# Designing a minibinder against the various environmental stresses-induced protein

Target, from Pseudomonadota: MQINRFDFASLPVSPWRNGGGETREIVCQPAEGANFDWRASIATIAQDGPFSAFDGIDRSITLLEGDGVRLVGDGIDHRLVMPGEPFAFSGDVALQAQLLGGVSQDFNIMTRRGRWRATVRRQTAACELPAGQAGVWYVLRGDWRLPADVRLGVRQGGWWPEGAQGGSAVPQSDDALALWADLSRL

Starting minibinder, 69 residues: MTLEEAKKKLYALLKEEVKKPGFDPKFFKELVKGLKEELKATKDPIRKEFLREFIKLVRKFHLGWREGQ

Predicted complex (target, then binder):
């Protein structure tokens, strides 16, 4: 299984148009073309402000670091305050983000509705990565070992396209915490 | 100049371009179009590699930039 490794510090940074934050893209599949099927990124929210809508896209957001954000819009009022706890919502809805303290750093998964699905899981114990599916792994605490002896620590991750062989993900420390985005074609 | 040095320079230029007063987001589409036309016109395999990477970089930058608008 070939895992594409990345770390937070090396991801390219794109500032937001409104100046209130920035995005670090982890992966966008397909990598070329105007339309993507699925995308993983880390947002840094530095000011209260809008989260843009992405029509036809299902989304998941998970707090990584910071005091969190309140997400409000179109029947949604959610406090994203627990690191590693995912919140799923429709990208058809523009939200307003209100910082609950300092800068918020958030893990985002986007999938094209009807073509791809994601489940984002908080992981603290060993698990099996399914063969054939795509995935993203990101470490919040401790150390993890993934297939092919890929070792990841805090603010490091890996992603793989569909068709992967799968294998075990195993914590290497007592306090290990990671996010696993498990992605499948519909 | 290496590919990585060239990508860093392009990235820095994109960051400065979007700060200009009156910036028109059509800039991204026009830049990608120009890079694609140059990619079709060149026969140098090294220059083709640079142009393909530049197109990817511009698209990634654009997508991230529009997330907060």
């Amino acid at each position: 299984m070939q895992i594409n490794r990345f770390d937070f510090a090396s991801l390219p940074v794109s500032p937001w148009r409104n100046g209130g934050g920035e995005t670090r893209e982890i992966v966008c599949q397909p990598a070329e073309g105007a339309n993507f099927d699925w995308r993983a990124s880390i947002a840094t929210i530095a000011q209260d402000g809008p989260f843009s809508a992405f029509d036809g896209i299902d989304r998941s957001i998970t707090l990584l670091e910071g005091d969190g954000v309140r997400l409000v819009g179109d029947g949604i009022d959610h406090r994203l305050v627990m690191p590693g706890e995912p919140f799923a919502f429709s990208g058809d809805v523009a939200l307003q983000a209100q910082l609950l303290g300092g800068v918020s750093q958030d893990f985002n998964i986007m999938t094209r509705r009807g073509r791809w699905r994601a489940t984002v899981r908080r992981q603290t114990a060993a698990c099996e990565l399914p063969a054939g599916q795509a995935g993203v792994w990101y470490v919040l605490r401790g150390d993890w070992r993934l297939p092919a002896d890929v070792r990841l620590g805090v603010r490091q991750g890996g992603w793989w396209p569909e068709g992967a062989q799968g294998g075990s993900a195993v914590p290497q420390s007592d306090d290990a915490l990671a996010l696993w985005a498990d992605l499948s074609r519909l | 100049m290496t590919l990585e040095e060239a990508k860093k320079k392009l990235y820095a230029l994109l960051k400065e371009e979007v700060k200009k007063p009156g910036f028109d987001p059509k800039f991204f589409k026009e830049l990608v179009k120009g890079l694609k036309e140059e990619l079709k016109a060149t026969k140098d395999p090294i220059r083709k590699e640079f142009l393909r990477e530049f197109i990817k970089l511009v698209r990634k930058f654009h997508l991230g930039w529009r997330e907060g608008q």

The site combines target loops around W16, G33 and S52 with strand residues including T23, E25 and R39. The binder meets it mainly through helix 3 and the short tail that follows. All structures and binding effects here are computed rather than measured.

Target residues are always marked as such, and all others belong to the binder. Each variant is made from, and compared with, the best design so far.

## Helix 3 and the tail

Problem: What does F23A/W65Y/E67Q/G68N do?

Solution: Predicted affinity decreases sharply, and no reliable binding pose emerges. Originally, W65 and G68 make backbone hydrogen bonds with target R17, E67 forms a salt bridge with target R39, and loop residue F23 has no lasting contact. Disturbing the binder's far end is a plausible cause, but no substitution is isolated.

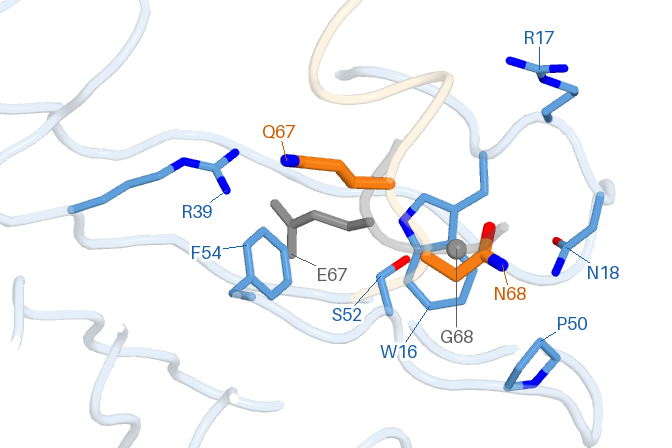
E67Q/G68N near target W16, R17 and R39, with old side chains gray, new ones orange and target residues blue. Here and below, any dashes link polar atoms that lie close in one sampled model; the discussion ignores those that don't recur across predictions.

Problem: How does R59E/E67R/G68M/Q69M fare?

Solution: It ranks far worse, again without a dependable pose. It reverses two charges on helix 3, including the one paired with target R39, and replaces both tail residues. Their separate effects are unknown.

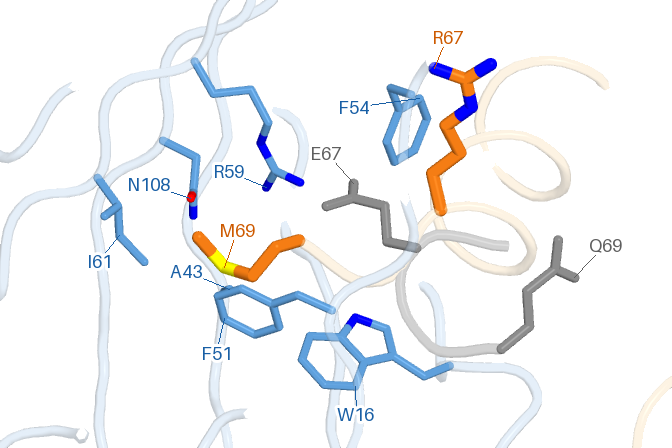
Q69M/E67R laid onto the earlier design's pose, near target W16, F51 and F54.

## Helix 3 beside target G33

Problem: What happens when R59G removes a side chain?

Solution: Predicted affinity is essentially unchanged, and the starting design stays. R59 rests against target G33, whereas glycine makes no stable contact, suggesting that the arginine contributes little.

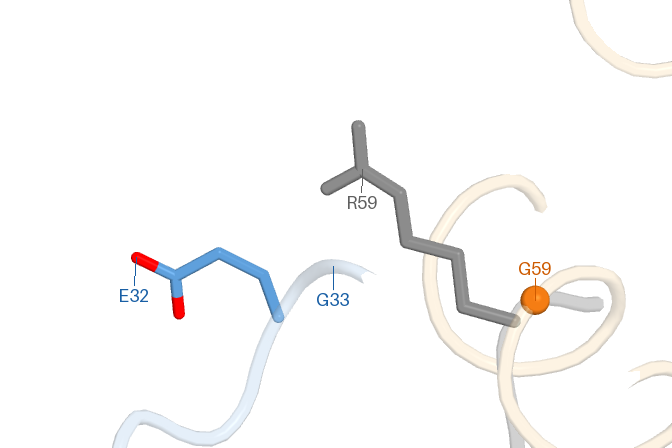
R59G beside target E32 and G33.

Problem: What happens when R59Y puts a ring there?

Solution: The modelled interface improves, and R59Y is carried forward. Tyrosine keeps the contact with target G33 and also reaches target A34. Its flat ring probably suits the backbone that these small residues leave exposed.

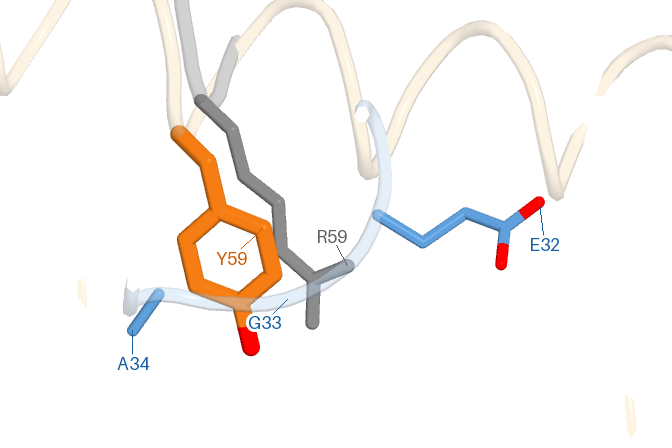
R59Y beside target E32, G33 and A34.

## Along the target loop around W16

Problem: Does shortening the acid at the end of helix 3, with E67D, matter?

Solution: This variant ranks far worse. E67 touches target W16 and F54, hydrogen-bonds to target T23 and pairs with target R39. Aspartate gives these up for target R17 and N18, while W65 and R66 lose backbone hydrogen bonds. In this sequence, the shorter acid seems to favor a different seating of the helix end.

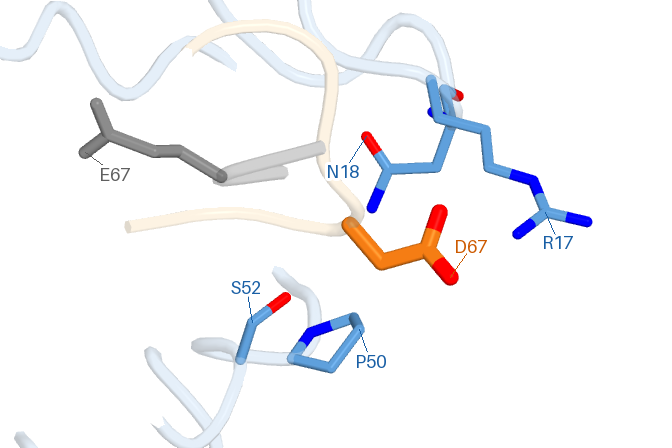
E67D near target R17, N18 and S52, with the old binder laid onto the new pose.

Problem: What follows from Y11P/Y59Q/W65Y/G68W?

Solution: The set is predicted to diminish binding greatly, and the binder cannot be placed with confidence. Proline may distort helix 1, where Y11 meets target P12 to S14, and tryptophan may crowd the tail. Neither explanation is tested alone here.

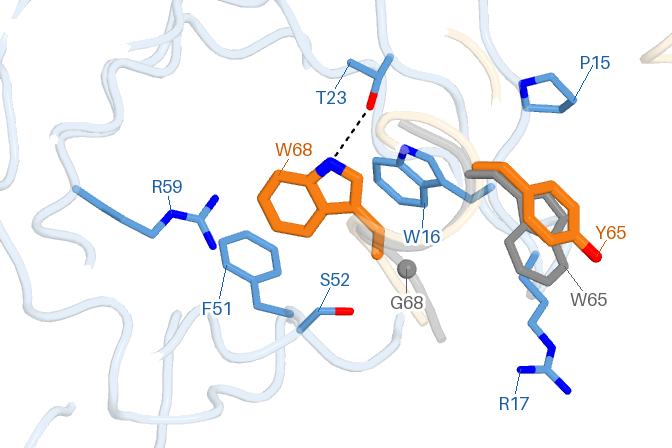
G68W/W65Y near target W16, R17 and F51.

Problem: How does adding a hydroxyl on helix 3, with F61Y, play out?

Solution: Predicted affinity decreases. F61 lies against target S14 and P15, but tyrosine retains only the proline contact. The unsubstituted, nonpolar ring appears to fit this patch better.

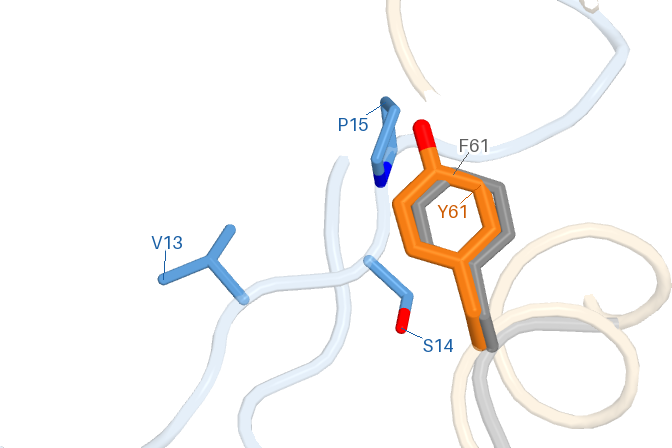
F61Y beside target V13, S14 and P15.

Problem: What does G68Q do in the tail?

Solution: The modelled interface deteriorates markedly. Glycine's backbone hydrogen-bonds to target R17 and N18. Glutamine instead touches target W16 and F51 and bonds to the backbone of target P50 and F51, while E67 loses target W16. The new contacts apparently cannot replace the old backbone pairing.

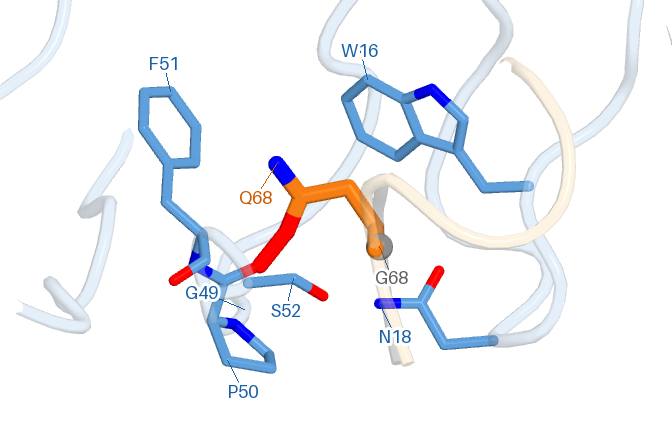
G68Q among target W16, N18, P50 and F51.

Problem: And a positive charge there, G68K?

Solution: It too ranks far worse. Lysine trades the same backbone bonds for contact with target W16 and F51. It also approaches the target's own R59, which may add repulsion.

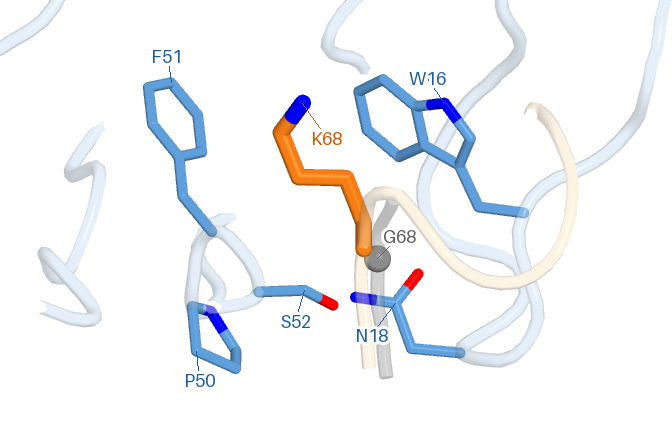
G68K among target W16, N18 and F51.

## Around target R39 and S52

Problem: What is the effect of L63Y on helix 3?

Solution: Predicted affinity decreases steeply. L63 nestles against target F36, R39 and F54. Tyrosine adds target C28 and a hydrogen bond to the backbone of target A34, but leaves target F54, and K60 loses its salt bridge with target E25. The ring may be too large, though the contacts do not settle this.

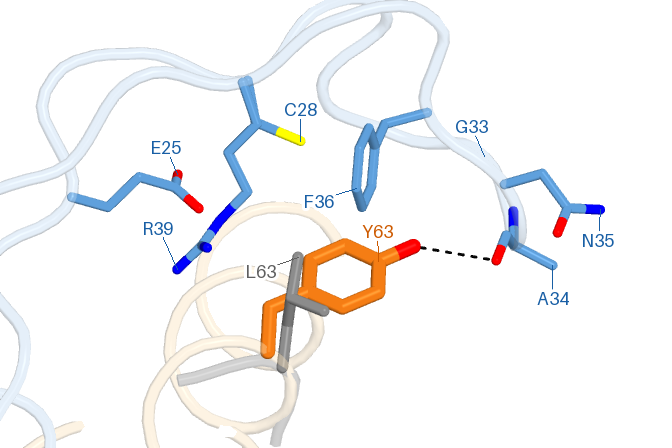
L63Y near target C28, A34, F36 and R39.

Problem: How does Q69Y fare at the tail's tip?

Solution: It ranks worse. Tyrosine preserves glutamine's contact with target R17 and backbone bond to target S52, adding a hydrogen bond to the former and packing against the latter. The contacts leave the decline unexplained.

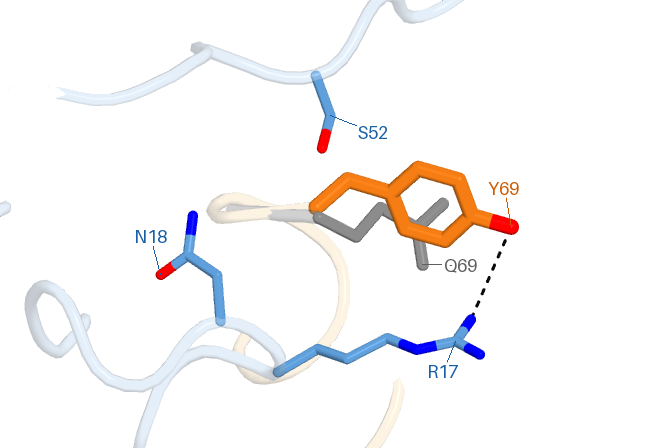
Q69Y beside target R17, N18 and S52.

Problem: What about a negative charge in the tail, G68E?

Solution: This is predicted to diminish binding substantially. Glutamate also settles against target W16 and F51, giving up the bonds to target R17 and N18. Neutral, positive and negative replacements behave alike, so glycine's small size or backbone freedom probably matters more than charge.

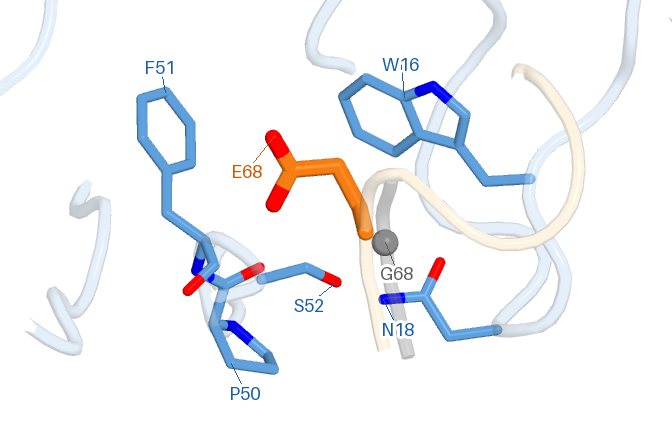
G68E among target W16, N18 and F51.

Problem: What does G64N do within helix 3?

Solution: The modelled interface deteriorates severely. Glycine only grazes target S14 to W16, T23 and R39, while asparagine presses on target S14 and T23 and hydrogen-bonds to target R39. The helix probably passes too close to accommodate this side chain comfortably.

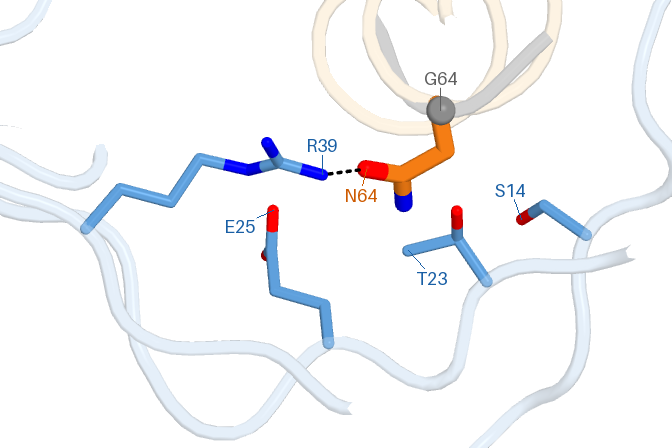
G64N near target S14, T23 and R39.

Problem: What does the charge reversal E67R do by itself?

Solution: Predicted affinity decreases greatly. Arginine keeps target F54 and bonds to the backbone of target A53, but loses target W16, T23 and the salt bridge. A positive group likely sits poorly beside target R39.

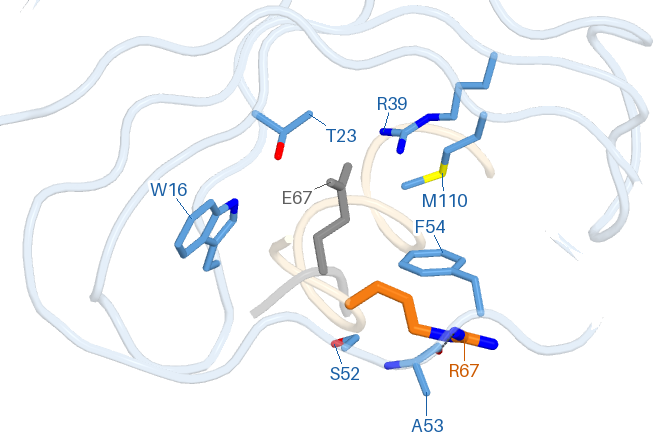
E67R near target R39, A53 and F54.

Problem: And the nonpolar substitution E67V?

Solution: The variant ranks far worse. Of glutamate's partners, valine retains only target W16. Its side chain can neither hydrogen-bond nor pair with a charge, which suggests that packing alone is insufficient here.

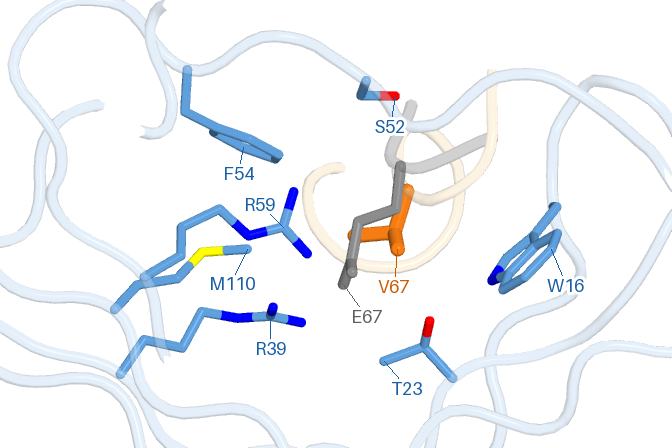
E67V near target W16, T23 and R39.

Problem: What happens with L63H?

Solution: The modelled interface improves, and L63H joins R59Y. Histidine keeps target F36, exchanges target R39 and F54 for target A34, and hydrogen-bonds to the backbone of target G33. I55 and Y59 gain target E32, although Y59 leaves target A34. As with L63Y, contact with target F54 and the K60 salt bridge disappear, so those losses alone cannot explain tyrosine's result. A smaller polar ring may simply fit better.

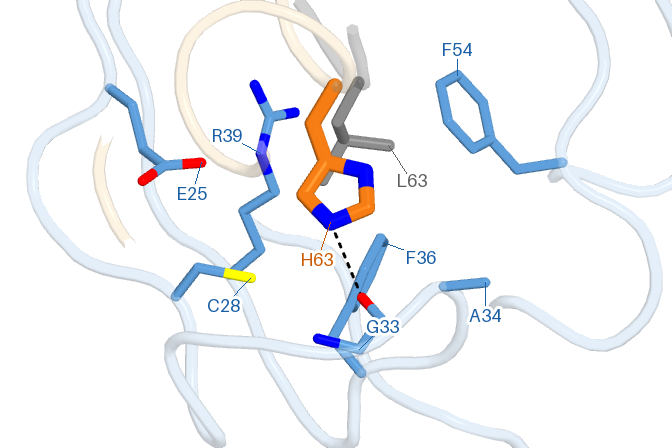
L63H near target G33, A34 and F36.

## Helices 1 and 3 across the site

Problem: How does Y11L/L13F/K60R/E67D fare?

Solution: The combination is predicted to boost binding, and all four substitutions are kept. On helix 1, L11 retains target P12 but loses target V13 and S14, while position 13 still makes no lasting contact. R60 keeps lysine's packing against target E25, adds a hydrogen bond to that residue's backbone and reaches target P12.

This time, D67 preserves glutamate's links to target W16, T23, R39 and S52, losing only target F54. Aspartate's fit therefore seems to depend on the surrounding sequence, which now also includes H63. No single substitution can be credited with the gain.

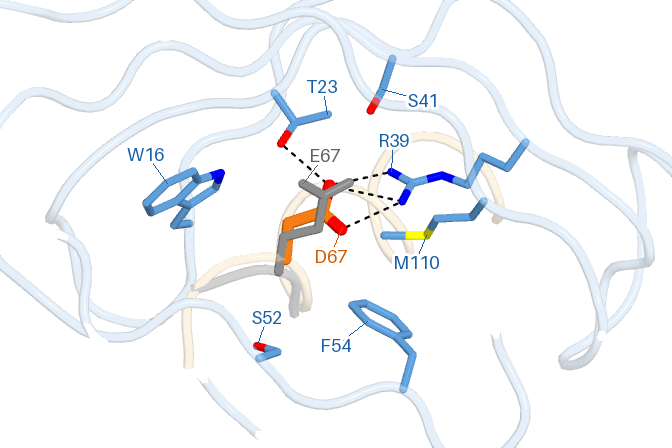
E67D near target W16, T23, R39 and S52.

## What this target wants

The best design overall carries Y11L/L13F/R59Y/K60R/L63H/E67D. It ranks far better than the start and has a confidently predicted interface.

Final sequence: MTLEEAKKKLLAFLKEEVKKPGFDPKFFKELVKGLKEELKATKDPIRKEFLREFIKLVYRFHHGWRDGQ

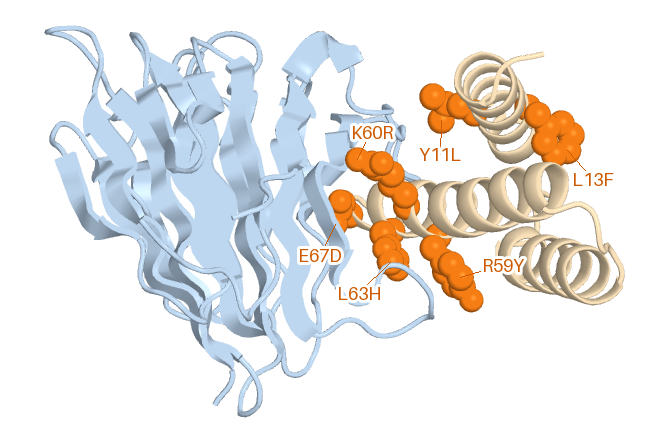
The final complex, with the target pale blue, the binder pale orange and side chains that differ from the start as orange spheres.

The predictions favor an interface anchored by positions 65 to 69, whose backbone hydrogen-bonds to target R17, N18 and S52. Position 67 calls for an acid that reaches target T23 and R39: glutamate, or aspartate where the surrounding sequence preserves those contacts. Glycine is preferred at 64 and 68.

Earlier along helix 3, the predictions favor tyrosine at 59 against target G33, phenylalanine at 61 against target S14 and P15, and histidine at 63. In the final model, that histidine hydrogen-bonds to target E25 and touches target C28. Arginine at 60 is supported only as part of a combination.

They argue against arginine or valine at 67, tyrosine at 61, 63 or 69, and larger residues at 64 or 68, even where these add contacts.